# Redesigning a minibinder against a Flavobacteriales ASCH domain-containing protein

The target was an ASCH domain-containing protein from Flavobacteriales.

Target sequence: MKVLELTLNKKWFGLIEKGIKTEEYREVKRYWIVRLLSNLEYLTDLEGVKNIGARFKHFDLIRFTNGYSKSSRQITMEFQNILIGQGLPEWGAVEGQEYFVIKIGREVGRQNC

Starting binder sequence: QKLTIAEVQEAISMLKAHEASGDGPGPGADEEFEKSMAQIEKVMSSEQKQEFYALMERNDFDAMEELLKKLAQ

Predicted structure:
Amino acid sequence: MKVLELTLNKKWFGLIEKGIKTEEYREVKRYWIVRLLSNLEYLTDLEGVKNIGARFKHFDLIRFTNGYSKSSRQITMEFQNILIGQGLPEWGAVEGQEYFVIKIGREVGRQNC
Amino acid sequence: QKLTIAEVQEAISMLKAHEASGDGPGPGADEEFEKSMAQIEKVMSSEQKQEFYALMERNDFDAMEELLKKLAQ
């Protein structure tokens, strides 16, 4: 099983925990291009990603962690899909900005909660 | 050619900040990321790079720091 590991601050982690927030947003920049795209590490920006037709890495699960300690709270969800698009401002997206939009499935477990 | 311990700690702190910034606008951090990664990659073999990126995917920043510290010695 392949797990996408994502860290969230308290605000957004709380909305995931409550089942309210069903998408996560990450900027289309080098760090996330390296983390989310297969065989396209040379791409540097959104324009490059769109021009080549991005291929995403395979994931089965998403693990959200609230912090970087061994005792941080974690919630594991089914991975649905990644697409490039705009996000919802109420969940932290800047209006008009495009993101890697990570679609979140059902909750499958919790740790340290 | 060699990293100092301070440079290792700074690089790991930068990677954590970049990983944590994904919920909102992440202004202009790509240049900082590229500089730090270029510096780190200069001291890693191909196998060490593969290990480092696998650790990054798992958010195992402690293991990433330990790997780089061994290369700094």

Every structure and change in binding described here was predicted by computer, and none was measured.

## 1. Pro25→Ala

We began in the binder's loop after helix 1, where Pro25 only grazed the target's Glu27. With alanine, computed binding went up, and this design became the parent sequence. Ala25 was just as peripheral, so the contacts did not explain the gain. Removing proline's ring may have let the loop settle more easily.

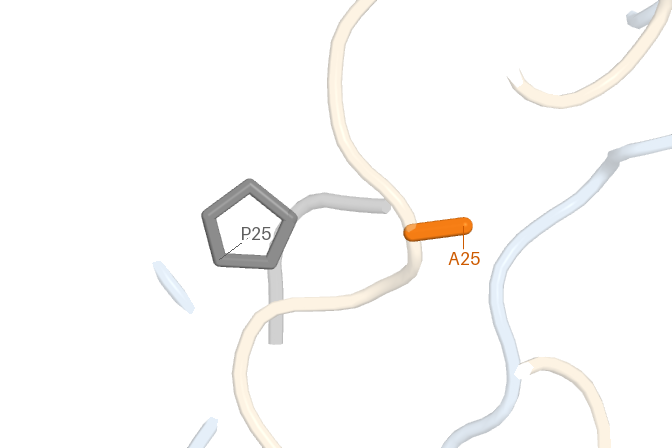
Pro25→Ala, with the old binder overlaid on the new pose, the old side chain gray and the new one orange; target residues, blue elsewhere, are too distant to appear. In every panel, a dashed line is a polar contact in that particular model; the text goes by what most predictions agree on, which may be fewer bonds.

## 2. Ala20→Leu

The binder's Ala20, in helix 1, lay just within reach of the target's Tyr68. Leucine left predicted affinity about the same and was not kept. It nestled against the target's Thr7, Leu8, Asn9 and Tyr68, but hydrogen bonds from the binder to the target's Tyr68 and Arg35 disappeared as other polar contacts formed. Gains and losses may have canceled.

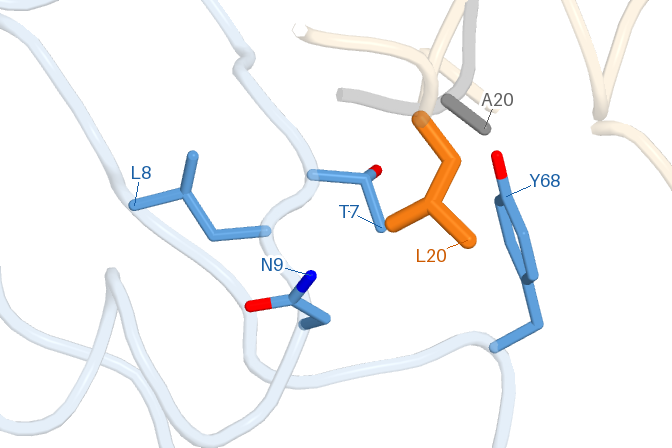
Ala20→Leu beside the target's Thr7, Leu8, Asn9 and Tyr68.

## 3. Glu19→Tyr + Phe61→Trp

The binder's Glu19 was a hub on helix 1. It hydrogen-bonded to the target's Thr7 and Tyr68, formed a salt bridge with Arg26, and lay against Tyr31 and Trp32. The binder's Phe61, in helix 4, rested on the target's Tyr68.

The pair brought a large predicted loss, with no reliable binding pose, and was discarded. Tyrosine lacks glutamate's charge and both replacements add bulk, so either could have been responsible.

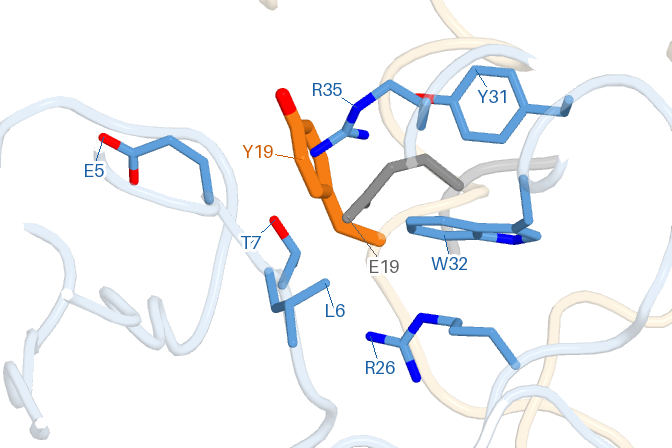
Glu19→Tyr among the target's Thr7, Arg26, Tyr31, Trp32 and Arg35.

## 4. Glu19→Met + Ala29→Val + Arg58→Tyr + Asn59→Ser

Besides the Glu19 hub, this design changed the binder's Asn59, a loop residue that hydrogen-bonded to the target's Glu5 backbone, Thr7 and Arg35. The binder's Ala29 and Arg58 only brushed the target's Lys29 and Glu5, respectively.

Computed binding fell steeply, and the parent sequence stayed. The binder could not be placed with confidence. Losing Glu19's charge was a plausible cause, though it was one change among four.

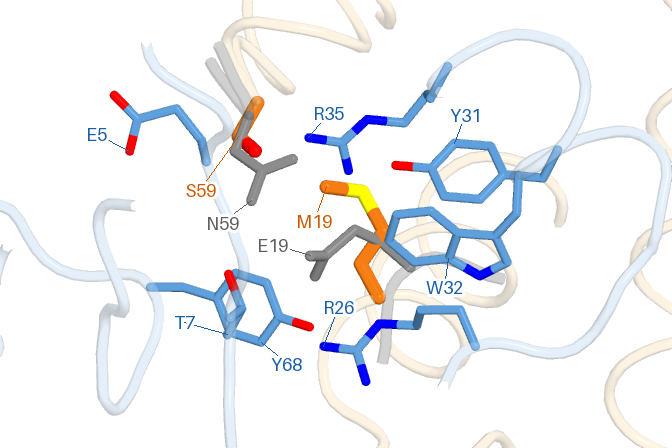
Glu19→Met and Asn59→Ser near the target's Glu5, Thr7, Arg26 and Arg35.

## 5. Gly26→Ser + Asp30→Ser

The backbone of the binder's loop residue Gly26 hydrogen-bonded to the target's Lys29. In helix 2, the binder's Asp30 lay against the target's Lys29 and Arg30 and bonded to the latter's backbone.

The two serines were predicted to be very harmful and were dropped. Ser26 made no lasting contact, and Ser30 touched only the target's Lys29. Perhaps this basic patch favored an acid, or the loop needed glycine's flexibility.

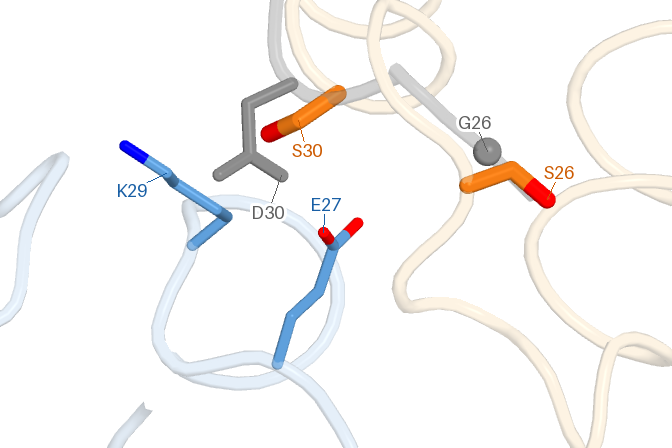
Asp30→Ser and Gly26→Ser near the target's Glu27 and Lys29, with the old binder overlaid on the new pose.

## 6. Asn59→Gln

Here the binder's Asn59 changed alone, at the spot where it linked the target's Glu5, Thr7 and Arg35. Glutamine was expected to reduce affinity greatly and was not adopted. No dependable pose emerged. Since the amide group was preserved, the extra length probably fitted poorly.

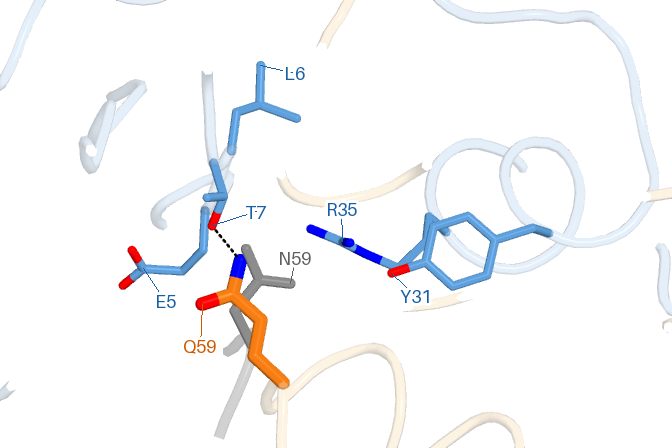
Asn59→Gln near the target's Glu5, Thr7, Tyr31 and Arg35.

## 7. Glu19→Gln + Asp30→Leu

This design neutralized two binder acids: Glu19, paired with the target's Arg26, and Asp30, beside the target's Lys29 and Arg30. The result was a large predicted loss and an uncertain pose, so the parent sequence stood. Glutamine keeps nearly the shape of glutamate, which pointed toward charge, but the leucine could also have done the damage.

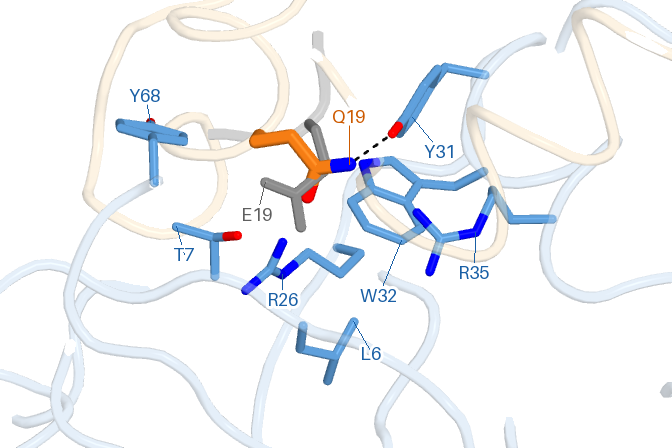
Glu19→Gln among the target's Thr7, Arg26, Tyr31, Arg35 and Tyr68.

## 8. Lys16→Phe + His18→Ile + Ala25→Arg + Met56→Val

The binder's His18, in helix 1, leaned on the target's Tyr31 and made a backbone hydrogen bond to Trp32. The binder's Met56, in helix 3, covered the target's Tyr31, Val34 and Arg35. Its Lys16 and Ala25 made only glancing contact with the target's Tyr68 and Glu27, respectively.

Computed binding went down sharply, and the set was rejected. With no trustworthy pose, we could only suspect that two β-branched residues, which helices tend to disfavor, had disturbed the packing around the target's Tyr31.

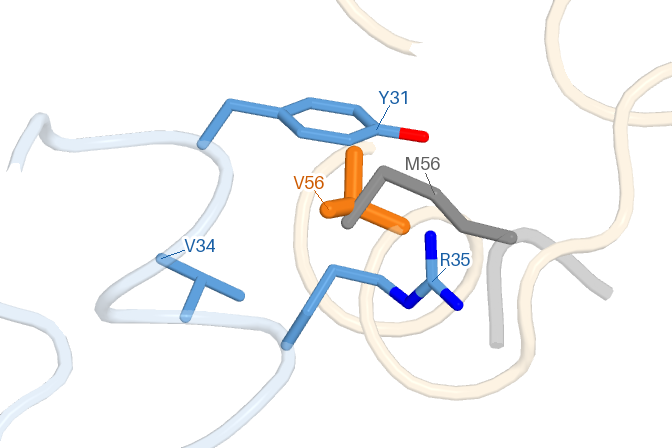
Met56→Val facing the target's Tyr31, Val34 and Arg35.

## 9. Glu34→Pro

From helix 2, the binder's Glu34 lay against the target's Arg30 and formed a salt bridge with it. Proline was predicted to be severely harmful and was set aside. The pose became uncertain, likely because proline both removed the charge and interrupted the helix's backbone hydrogen bonding.

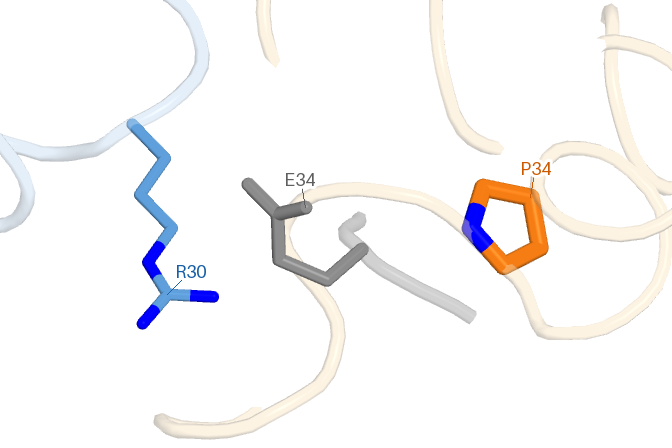
Glu34→Pro beside the target's Arg30, with the variant overlaid on the earlier design's pose.

## 10. His18→Tyr + Ser21→Lys + Gly24→Phe + Met56→Tyr

The binder's His18 and Met56 both touched the target's Tyr31. Its Ser21, in helix 1, skimmed several target residues, including Trp12 and Arg26, while its loop residue Gly24 grazed the target's Glu27.

Predicted affinity dropped heavily, and none of the four was retained. No convincing pose was found. Every replacement was larger than the original, so crowding was a reasonable guess.

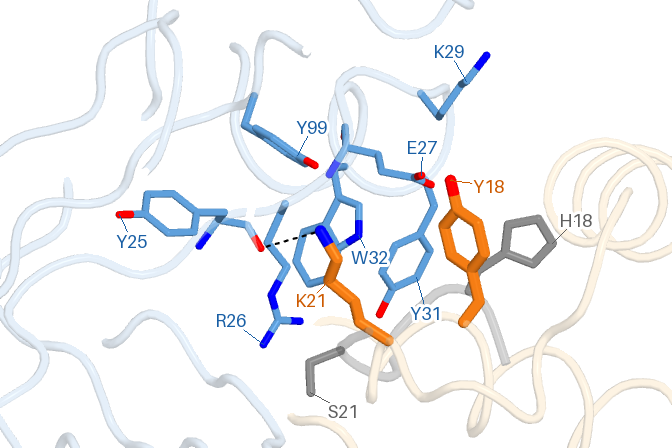
His18→Tyr and Ser21→Lys near the target's Tyr25, Arg26, Tyr31 and Trp32.

## 11. Ala20→Leu + Asp23→Ala + Met56→Leu + Asn59→Val

The binder's Ala20 and loop residue Asp23 sat at the fringes of the target's Tyr68 and Glu27, respectively. Its Met56 covered the target's Tyr31, Val34 and Arg35, and its Asn59 bonded to the target's Glu5, Thr7 and Arg35.

Together the substitutions gave a large predicted gain, making this the new parent sequence. Leu20 pressed against the target's Thr7, Leu8 and Asn9, and Leu56 against Tyr31 and Arg35. Val59 simply rested on the target's Glu5, so asparagine's hydrogen bonds were dispensable in this setting. The binder's Glu19 gained a salt bridge to the target's Arg35, and Ala23 may have eased repulsion from the target's Glu27.

Leu20 alone had made little difference, so the benefit presumably required at least one of the other substitutions.

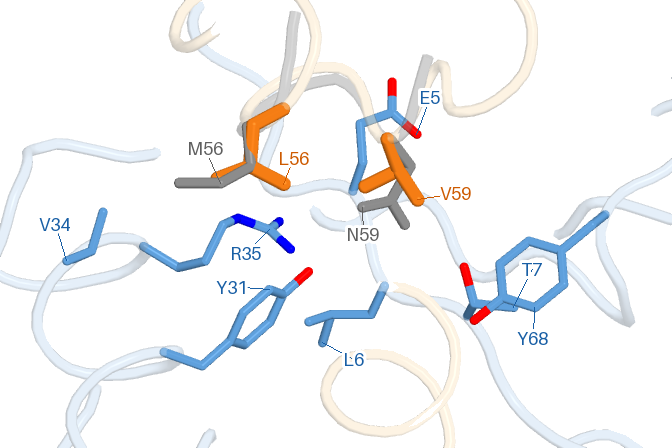
Asn59→Val and Met56→Leu near the target's Glu5, Tyr31, Val34 and Arg35.

## 12. Glu34→Asp + Val59→Gly

The binder's Glu34 paired with the target's Arg30, and its Val59 rested on the target's Glu5. Shortening both was expected to reduce affinity markedly, and the parent sequence was kept. Asp34 switched to the target's Lys29, Gly59 scarcely reached the target's Glu5, and the binder's Glu19 lost a hydrogen bond to the target's Thr7. Either position may have needed its former reach.

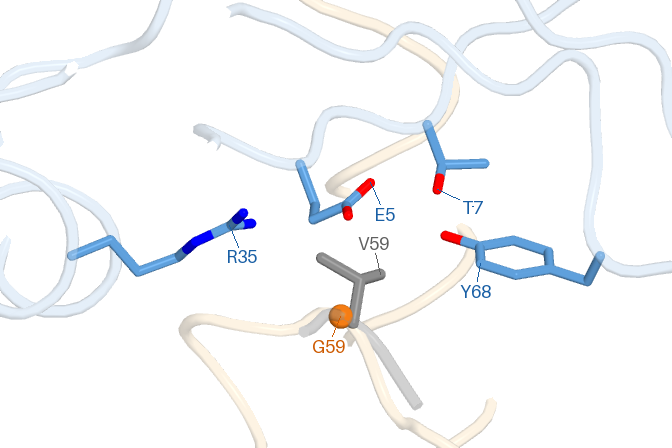
Val59→Gly near the target's Glu5, Thr7, Arg35 and Tyr68.

## 13. Glu19→Gly + Glu57→Val

By now the binder's Glu19 bridged the target's Arg26 and Arg35 and hydrogen-bonded to Thr7 and Tyr31. The binder's Glu57, in helix 3, formed a salt bridge with the target's Lys57.

Computed binding plunged, and the design was abandoned. Gly19 kept only a backbone hydrogen bond to the target's Arg26, while Val57 just brushed the target's Arg35. Stripping away Glu19's network seemed the likelier cause.

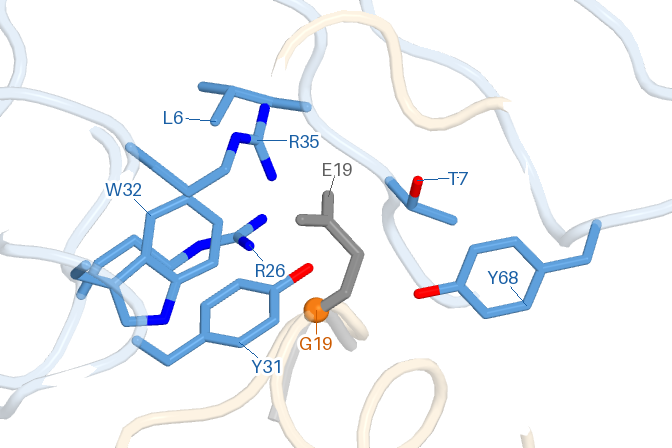
Glu19→Gly among the target's Thr7, Arg26, Tyr31, Trp32 and Arg35.

## 14. Glu57→Asn

This time the binder's Glu57, partner of the target's Lys57, changed alone. Asparagine was predicted to be harmless but no improvement, so the parent sequence remained. Asn57 hydrogen-bonded to the same lysine, suggesting that a charge was unnecessary here.

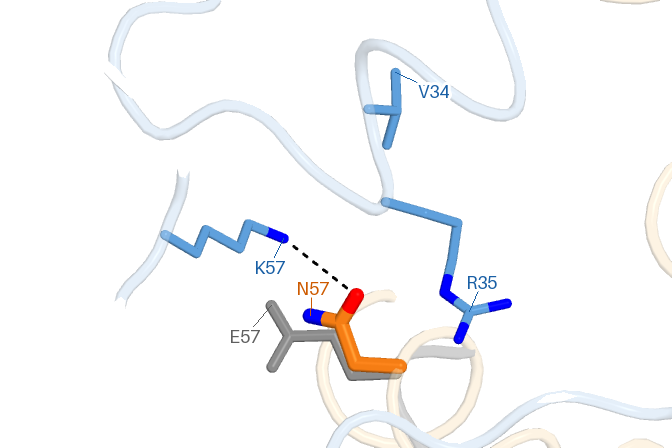
Glu57→Asn near the target's Val34, Arg35 and Lys57.

## 15. Leu20→Val + Phe33→Ala

The binder's Leu20 lay along the target's Thr7, Leu8 and Asn9. Its Phe33, in helix 2, covered the target's Arg30, Tyr31 and Val34.

The pair was expected to enhance affinity and became the parent sequence. Val20 kept leucine's packing partners, added the target's Tyr68, and formed a backbone-to-backbone hydrogen bond with the target's Asn9. Ala33 had no persistent contact. The binder's His18 and Ser21 made new contacts with the target's Trp32 and Trp12, respectively, although its Glu19 lost the salt bridge to the target's Arg26.

The smaller side chains may have let helix 1 seat more closely, but neither could be credited alone.

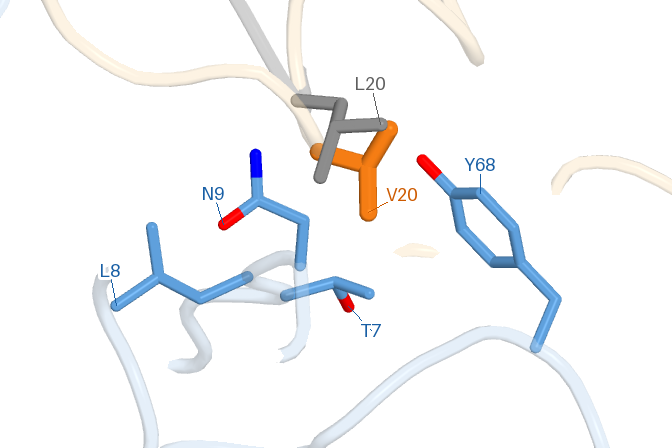
Leu20→Val beside the target's Thr7, Leu8, Asn9 and Tyr68.

## 16. Gly24→Ala + Phe61→Val

The binder's Gly24 now made a backbone-to-backbone hydrogen bond with the target's Gly92, and its Phe61 still rested on the target's Tyr68. Computed binding went down, and both substitutions were left behind. Ala24 touched the target's Trp12 instead of Gly92, while Val61 still reached the target's Tyr68. A shifted loop or the loss of the aromatic ring could have explained the decline.

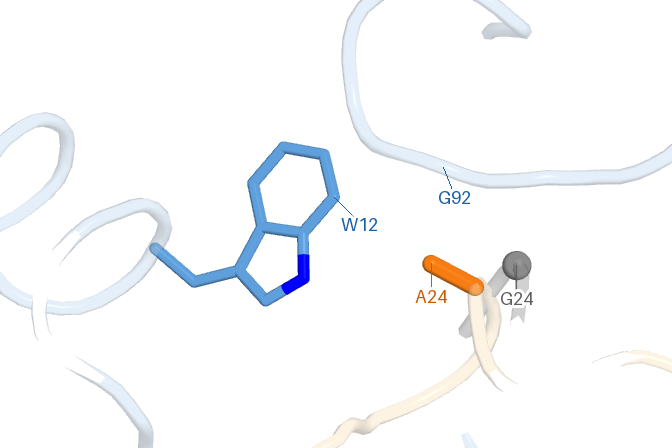
Gly24→Ala near the target's Trp12 and Gly92.

## 17. Glu57→Asp

In this parent sequence, the binder's Glu57 paired with the target's Lys2. Aspartate produced no appreciable predicted change and was not carried forward. It formed salt bridges with the target's Arg35 and Lys57 instead, suggesting that the nearby basic residues were interchangeable partners.

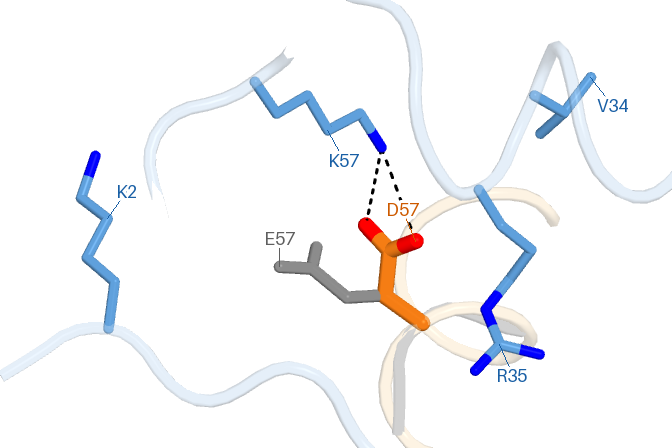
Glu57→Asp among the target's Lys2, Val34, Arg35 and Lys57.

## 18. Ala23→Gly + Asp30→Thr + Glu34→Arg + Glu57→Gln

The binder's Ala23 sat against the target's Tyr25 and Gly92, and its Asp30 lay near the like-charged target Glu27. Its Glu34 hydrogen-bonded to the backbone of the target's Arg30 and Tyr31, and its Glu57 paired with the target's Lys2.

The combination was predicted to be harmful, so the parent sequence held. Gly23 made only faint contacts, and the binder's Gly24 lost its bond to the target's Gly92. Arg34 paired with the target's Glu27 but approached the positive Lys29. Thr30 touched the target's Glu27, and Gln57 bonded to the target's Arg35 and Lys57. A looser loop and charge repulsion were both possible causes.

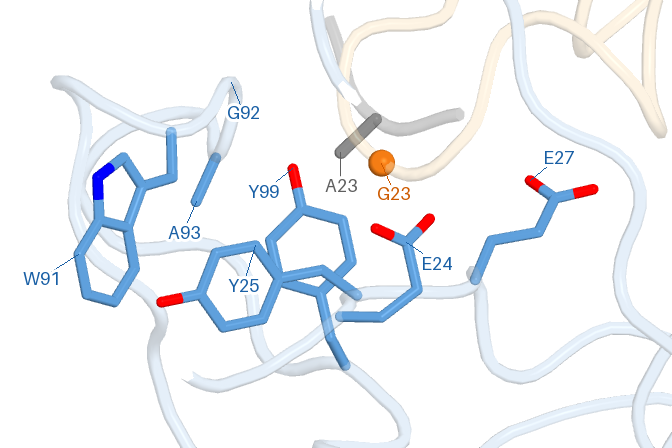
Ala23→Gly near the target's Glu24, Tyr25, Trp91 and Gly92.

## What the predictions favored

The best design overall was design 15, with far stronger predicted binding than the start and a confidently modelled interface. It carried Ala20→Val + Asp23→Ala + Pro25→Ala + Phe33→Ala + Met56→Leu + Asn59→Val.

Final binder sequence: QKLTIAEVQEAISMLKAHEVSGAGAGPGADEEAEKSMAQIEKVMSSEQKQEFYALLERVDFDAMEELLKKLAQ

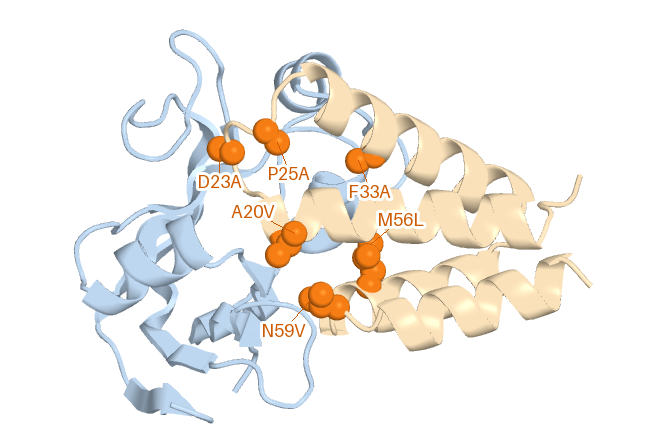
The final complex, with the target pale blue, the binder pale orange and the side chains that differ from the start as orange spheres.

The predictions favored glutamate at binder position 19, where it finally engaged the target's Thr7, Tyr31, Trp32 and Arg35. Every design replacing it suffered a large predicted loss, although each carried other substitutions too. They also favored Glu34 beside the target's Lys29 and Arg30, and the binder's Glu41 supplied a salt bridge to that arginine.

Around these acids, the best model used mostly nonpolar packing. The binder's Leu15, His18, Met37 and Leu56 surrounded the target's Tyr31. Its Val20 lay along the target's Thr7 to Asn9, its Val59 met the target's Glu5, and its Phe61 met the target's Tyr68. Small loop residues, Ala23 and Gly24, fitted against the target's Gly92. Binder position 57 accepted glutamate, aspartate or asparagine, and position 33 did not need an aromatic ring once valine occupied position 20.

The predictions argued against proline at binder position 34 and glutamine at 59. More tentatively, they discouraged removing the acids at 19 and 30, shortening 34 and 59 together, and crowding helix 1 and its following loop with bulky side chains.